# A minibinder against an Amycolatopsis DUF4352 protein

The starting design was a 78-residue minibinder that laid its first strand alongside a strand of the target, a DUF4352 domain-containing protein from Amycolatopsis. Backbone hydrogen bonds joined the strands, and the binder's two helices covered a largely nonpolar surface nearby. All structures and binding outcomes here were computed; none was measured.

Target sequence: MARQSVDTQQVTLTGTDAGGTSPTAEGDIVDTGGTVFLLVSNTGASPATVTVQSQATYYGLDVEDLAVSVPAGATRAIGPLITEPFGFPASDANYKRAFVDYTGTVADLKRSVLSLT

Starting design: SSAVLYFIFYDGDGNRIGTPEQNVPFSDDDELLRAIMEFFISGANELLDEVDDEEFADLIREARDKVEELLEEFDRHH

In silico complex, binder last:
């Protein structure tokens, strides 16, 4: 099983379906950008956590991952997914993309990756 | 329905800079997306008040200006 590459949906002037699909336990690969965000809804009865992995260091120390709680019944809009802290460097096959991890009952989550521009 | 909007940046020192979480109501996807665009703009303006690095500030302004343009077009179609 491998991470799922999630397409970025451009917000359009005539409407955008932000309902999304369920992630898997393997997590996602998503685009980064100054107006890119992750929309997550939890329709289940148990809390979940969404973690955007940081690929940055500061003075040789790893910058902390961005972990966001999504309680039962909640929706979170997480972003912007800024390339500098979250995106992989040019030496990586995932250049400028980020890894997102999910804990909890992933079948009860729906997510979309949206760009405002 | 309602959503909690979450806006966080990392500064050049590795600290998280963000705005307070905001709970916004919405009845459809358009209202949610509009609320997200407004929240991005507000968060960008707050961050600009604190950022000293001009290169980073320019990136924030560019993103904000693009989202402002989209919001204006969005409102004209709705």

Each variant carried replacements in the binder and was compared with the template, the best design up to that point.

## The helices and their surroundings

L70F/F74L was expected to leave affinity about the same, and the template stayed. In the binder's second helix, Leu70 had packed against target Val11 and Leu116, whereas Phe70 lay along target Val11, Thr12 and Leu13. Phe74 had only grazed those three residues, and Leu74 settled on target Leu13. One set of nonpolar contacts seemed to substitute for another.

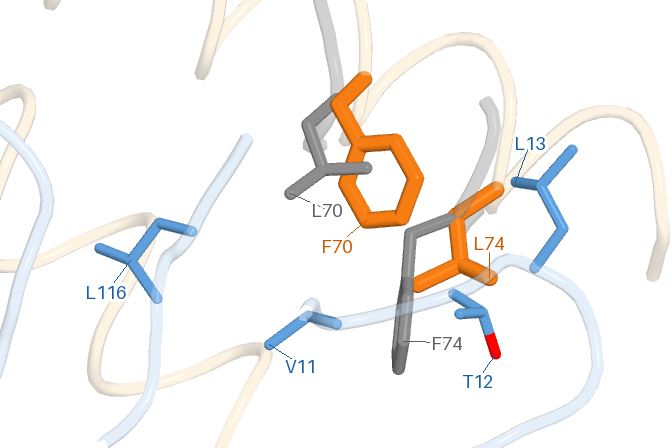
L70F/F74L beside target Val11, Thr12, Leu13 and Leu116, with old side chains gray, new ones orange and target residues blue. In every panel, a dashed line is a polar contact in that particular model; the description keeps to bonds found in a majority of the models.

D13L/F40I was disfavored by the calculation. The binder's loop residue Asp13 had hydrogen-bonded to target Tyr58, which a leucine side chain cannot do. Phe40, in the first helix, had covered target Phe37, Pro80 and Leu116. The variant could not be placed reliably on the target, so its new contacts were unknown, and either replacement might have been responsible.

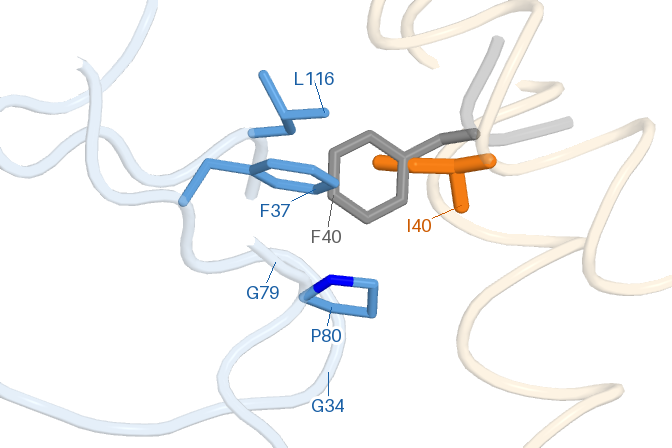
F40I with target Phe37, Pro80 and Leu116.

I8F/F74W was expected to enhance affinity and became the template. On the binder's first strand, Phe8 kept the contact with target Leu66 and the backbone bond to Gly79 that Ile8 had made. Trp74 packed against target Val11 and Leu13, which Phe74 had scarcely reached. Larger nonpolar side chains plausibly covered these sites better, although their contributions were not separated.

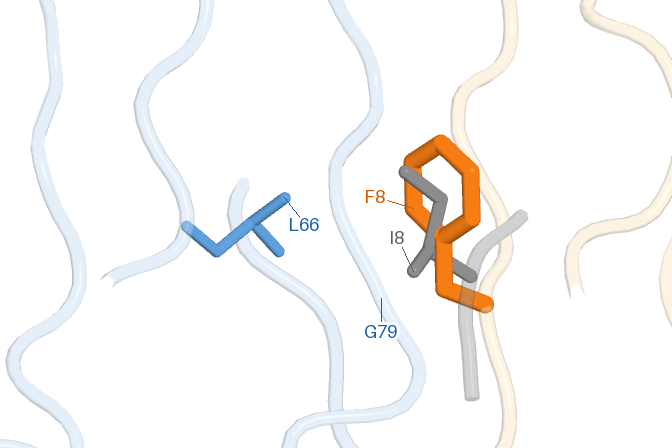
I8F with target Leu66 and Gly79.

## The paired strand

The calculation disfavored A3S/M37L. Near the start of the binder's strand, Ser3 rested on target Thr75 just as Ala3 had. In the first helix, Leu37 made a firmer contact with target Leu116 than Met37 had, while binder Asp29 lost its packing against target Ala18. These small shifts did not clearly explain the result.

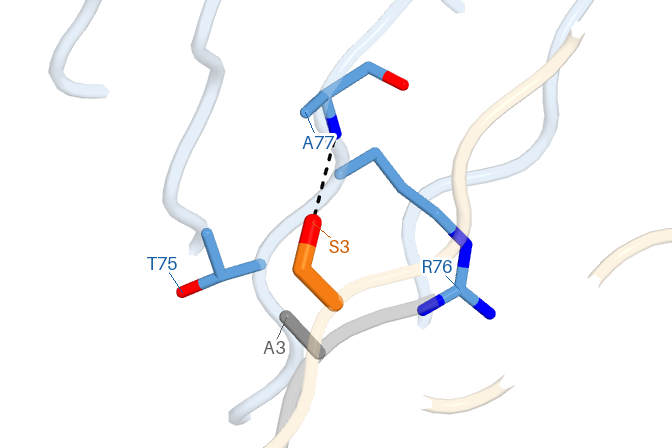
A3S with target Thr75, Arg76 and Ala77.

Y6F/F7L was neither favored nor disfavored by the calculation, leaving the template unchanged. Binder Phe6 kept the tyrosine's packing on target Val68 and Arg76 and its backbone bonds to Ala77 and Gly79, and also reached Ile78. Binder Leu7 retained target Pro80 but exchanged Gly79 for Phe37. The tyrosine hydroxyl thus appeared dispensable.

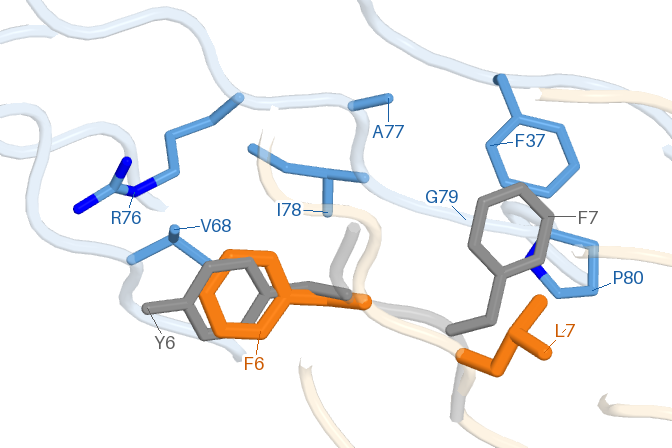
Y6F/F7L with target Phe37, Val68, Arg76, Ile78 and Pro80.

## The surface around target Leu116

A63I/L70K was favored by the calculation, and both replacements entered the template. In the binder's second helix, Ala63 had barely reached target Thr35, while the longer Ile63 packed on Gly34. Lys70 preserved the leucine's contacts with target Val11 and Leu116 and added hydrogen bonds to both backbones. Lysine may have suited this spot because its hydrocarbon stem can pack while its amino group reaches carbonyl oxygens, though Ile63 could also have contributed.

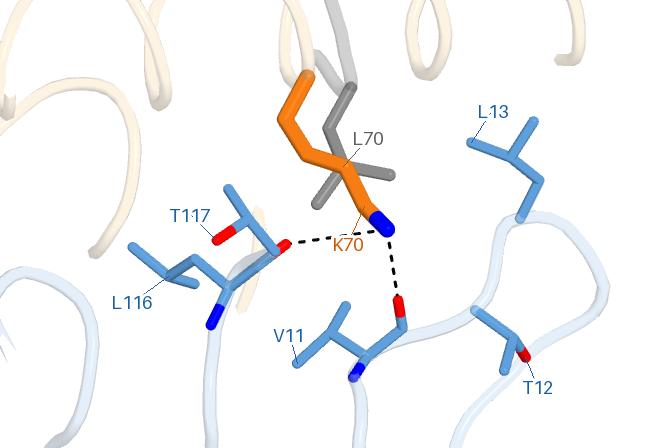
L70K with target Val11, Leu13 and Leu116.

A3T/F40Q/W74Y was expected to reduce affinity sharply. Binder Thr3 added a hydrogen bond to the backbone of target Thr75. However, polar Gln40 only brushed target Phe37, Pro80 and Leu116, where Phe40 had packed, and Tyr74 kept target Val11 but lost the tryptophan's contact with Leu13. The backbone bond from binder Tyr6 to target Gly79 also disappeared. Lost nonpolar coverage probably outweighed the new bond.

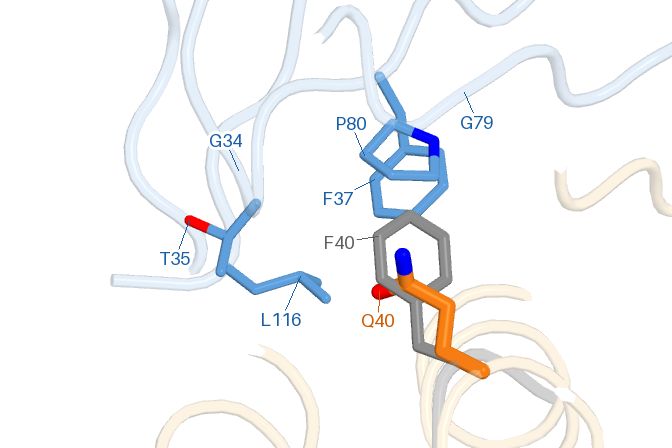
F40Q with target Phe37, Gly79, Pro80 and Leu116.

## The first helix and the neighboring strand

F9M/L32F was disfavored by the calculation. On the binder's strand, Phe9 had spanned target Pro80 and Ile82, but Met9 touched only Ile82. In the first helix, Phe32 met target Leu39 as Leu32 had. Binder Asp29 lost its hydrogen bond and packing with target Ala18, and binder Lys70 lost its bond to target Leu116, perhaps because the bulkier ring shifted the helices.

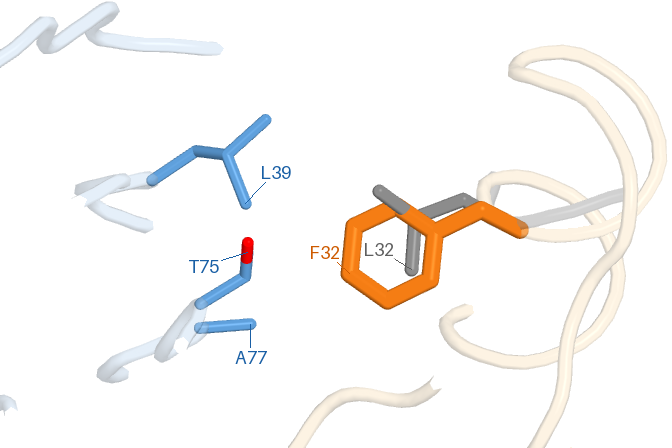
L32F with target Leu39, Thr75 and Ala77.

F9M/L32V was expected to reduce affinity. Binder Met9 again missed target Pro80, and the shorter Val32 made no lasting contact with the target. Binder Phe8 also lost its backbone bond to target Gly79. The shared methionine might have explained both results, as a flat ring can stack well on proline, but position 32 had changed each time too.

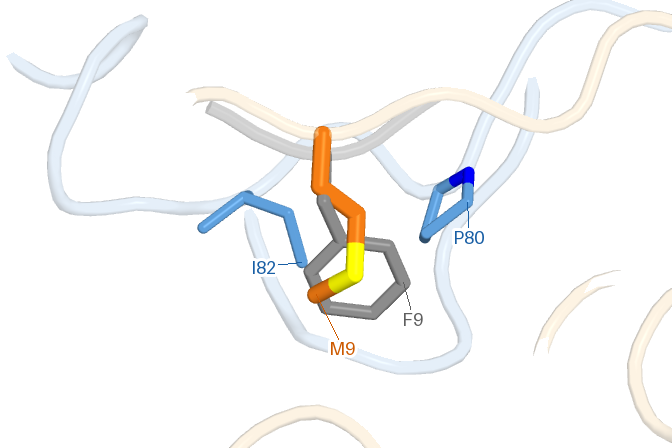
F9M with target Pro80 and Ile82.

The calculation disfavored F40V/K70Y. Of the patch that binder Phe40 had covered, Val40 reached only target Phe37. Binder Tyr70 spread across target Val11, Leu13, Leu116 and Thr117, keeping the lysine's hydrogen bond to Val11 but not that to Leu116. The broader packing there apparently could not compensate for the missing bond and the smaller side chain at position 40.

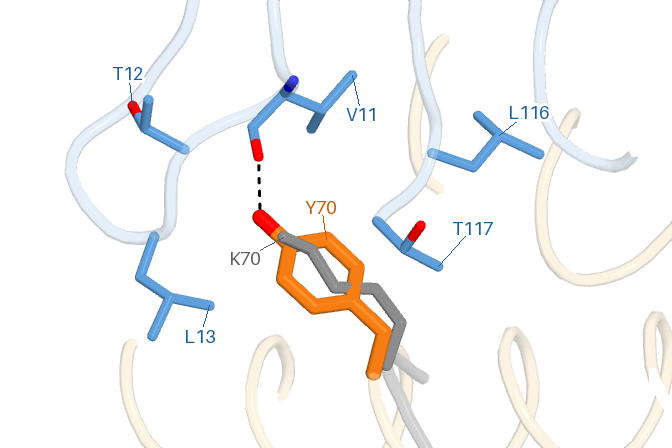
K70Y with target Val11, Leu13, Leu116 and Thr117.

## The strand's flank and the target Leu13 loop

Y6L/F26Y/E73R was expected to enhance affinity, and the template took all three replacements. Binder Leu6 gave up the tyrosine's contact with target Ile78 but kept Val68, Arg76 and the strand pairing. On the binder's third strand, Tyr26 grazed target Thr75, whereas Phe26 had made no stable contact. Arg73 packed on target Leu13 as Glu73 had. The contacts offered no clear explanation, although the charge reversal might have suited this acidic target.

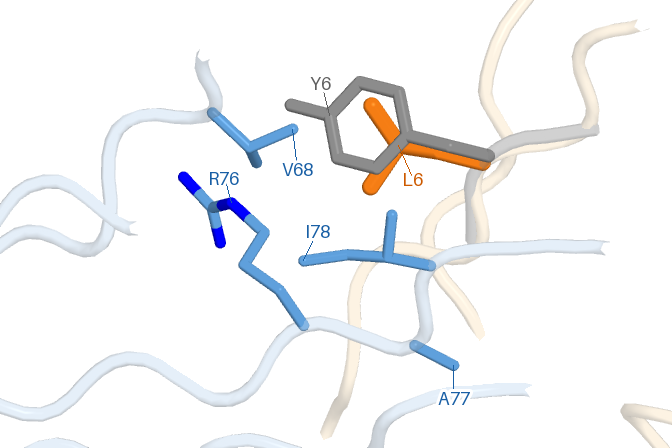
Y6L with target Val68, Arg76, Ala77 and Ile78.

Y10T/D30M/L32P was strongly disfavored by the calculation, and no dependable bound arrangement emerged. Binder Tyr10 had covered target Val63, Pro85 and Phe86, a wide span for threonine. Binder Asp30 had only skimmed target Gly15, while Leu32 had packed on target Leu39. Proline lacks a backbone amide hydrogen and may also have distorted the first helix.

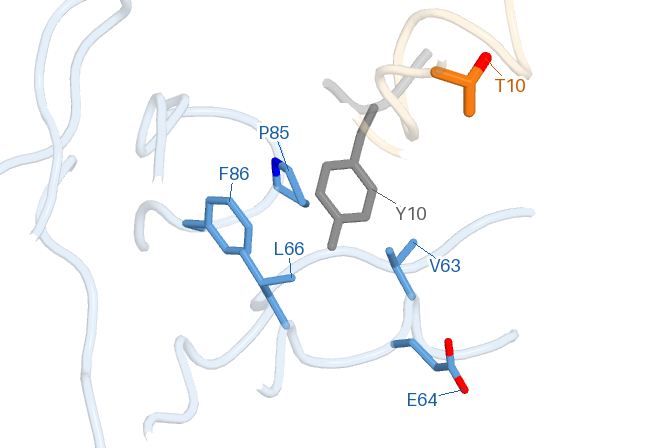
Y10T, with the variant laid onto the earlier design's pose, beside target Val63, Pro85 and Phe86.

A reduction in affinity was expected for L6F/W74V. Binder Phe6 reproduced the contacts of Leu6, but Val74 held only target Leu13, losing Val11. Binder Arg73, His77 and His78 all lost contact with target Leu13, while binder Asp30 moved against that loop. Tryptophan may have helped seat the end of the second helix, though this variant did not isolate it.

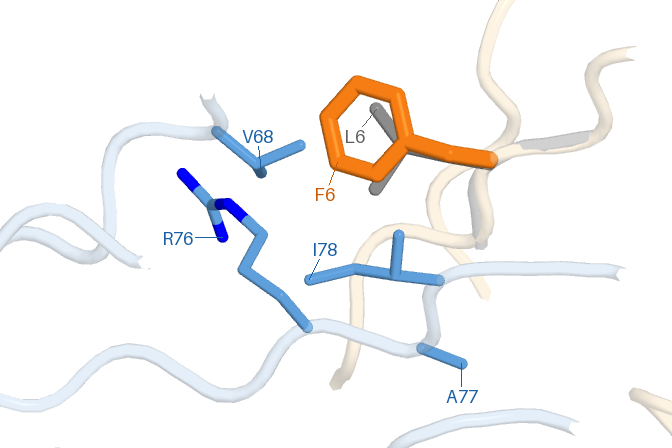
L6F with target Val68, Arg76, Ala77 and Ile78.

## Contacts near target Leu39, Pro80 and Val11

A3V/L32M was disfavored by the calculation. Binder Val3 added target Arg76 to the alanine's contact with Thr75, and Met32 packed on target Leu39 as Leu32 had. Binder Asp29 again lost its packing on target Ala18. The contacts explained little, although flexible methionine may have cost more to fix in place than leucine.

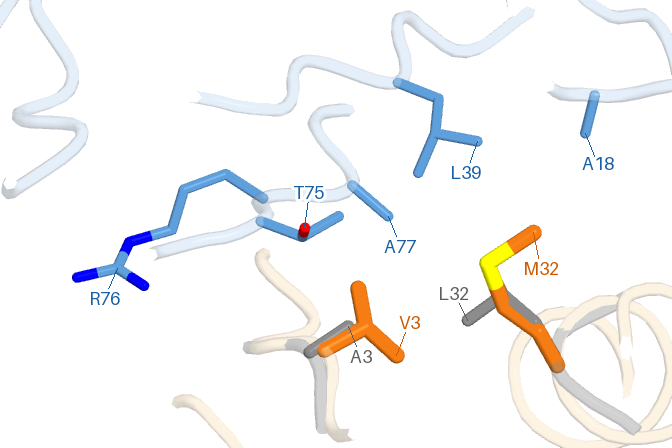
A3V/L32M with target Ala18, Leu39, Thr75 and Arg76.

F7L/W74F was expected to reduce affinity. Binder Leu7 kept the phenylalanine's contact with target Pro80, but Phe74 reached only target Val11, where Trp74 had also covered Leu13. Binder Lys70 switched its hydrogen bond from target Leu116 to Thr117. Since F7L had appeared earlier in a neutral variant, losing the tryptophan was the likelier cause.

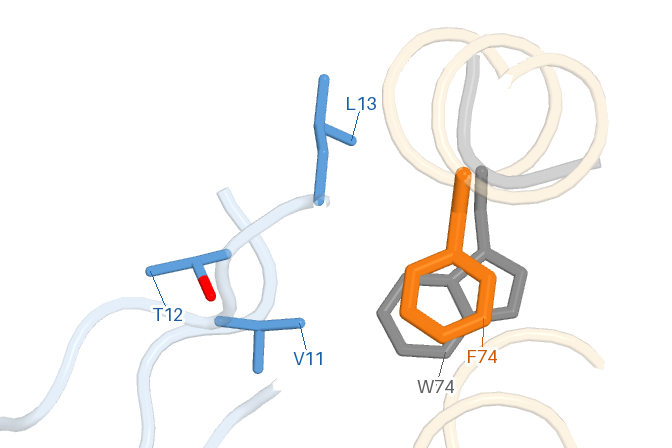
W74F with target Val11, Thr12 and Leu13.

The calculation heavily disfavored L5I/L32M/L59K. Binder Ile5, like Leu5, hardly touched target Ala77, and Met32 retained target Leu39. Neither leucine nor lysine at position 59, in the second helix, made lasting contact with the target. Packing was lost between binder Lys70 and target Leu116, and between binder Asp29 and target Ala18. These changes seemed small for such a large effect; a charge at position 59 may have disturbed the binder's own core.

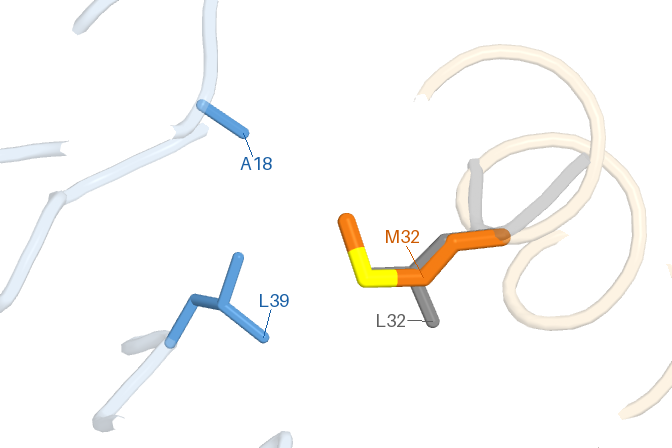
L32M with target Ala18 and Leu39.

## What the target asked of a binder

The best design carried Y6L/I8F/F26Y/A63I/L70K/E73R/F74W. It was expected to have much higher affinity than the starting design, and its interface was predicted with confidence.

Final design: SSAVLLFFFYDGDGNRIGTPEQNVPYSDDDELLRAIMEFFISGANELLDEVDDEEFADLIREIRDKVEEKLERWDRHH

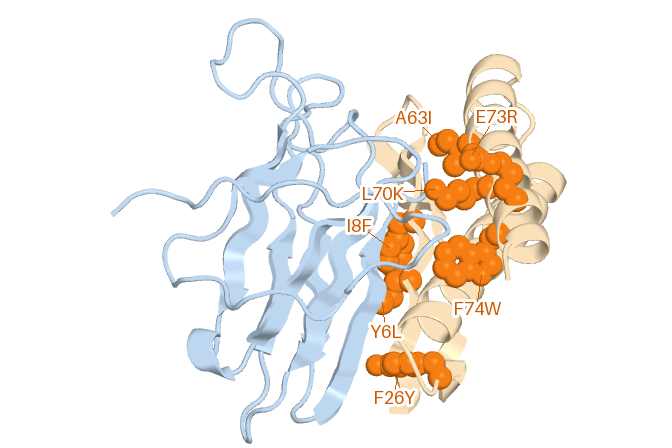
The final complex, with the target pale blue, the binder pale orange and side chains that differ from the start as orange spheres.

Because replacements always came in groups, the preferences at single positions remained inferences. The predictions favored a binder strand paired with target Thr75, Ala77 and Gly79. Along it, they favored a nonpolar side chain such as leucine at position 6 and aromatic rings at positions 8, 9 and 10, facing target Leu66, Pro80/Ile82 and Val63/Pro85/Phe86, respectively. Binder Asp13 supplied a hydrogen bond to target Tyr58.

On the helices, the favored designs had Leu32 against target Leu39 and Phe40 over target Phe37, Pro80 and Leu116. They combined Ile63 near target Gly34 with Lys70 bonding to the backbones of target Val11 and Leu116, and used Trp74 to bridge target Val11 and Leu13.

The calculation disfavored every variant that replaced binder Phe9, Leu32, Phe40 or Trp74. It pointed especially to avoiding smaller or more polar side chains at positions 40 and 74 and, more tentatively, proline in the first helix or a charge at position 59.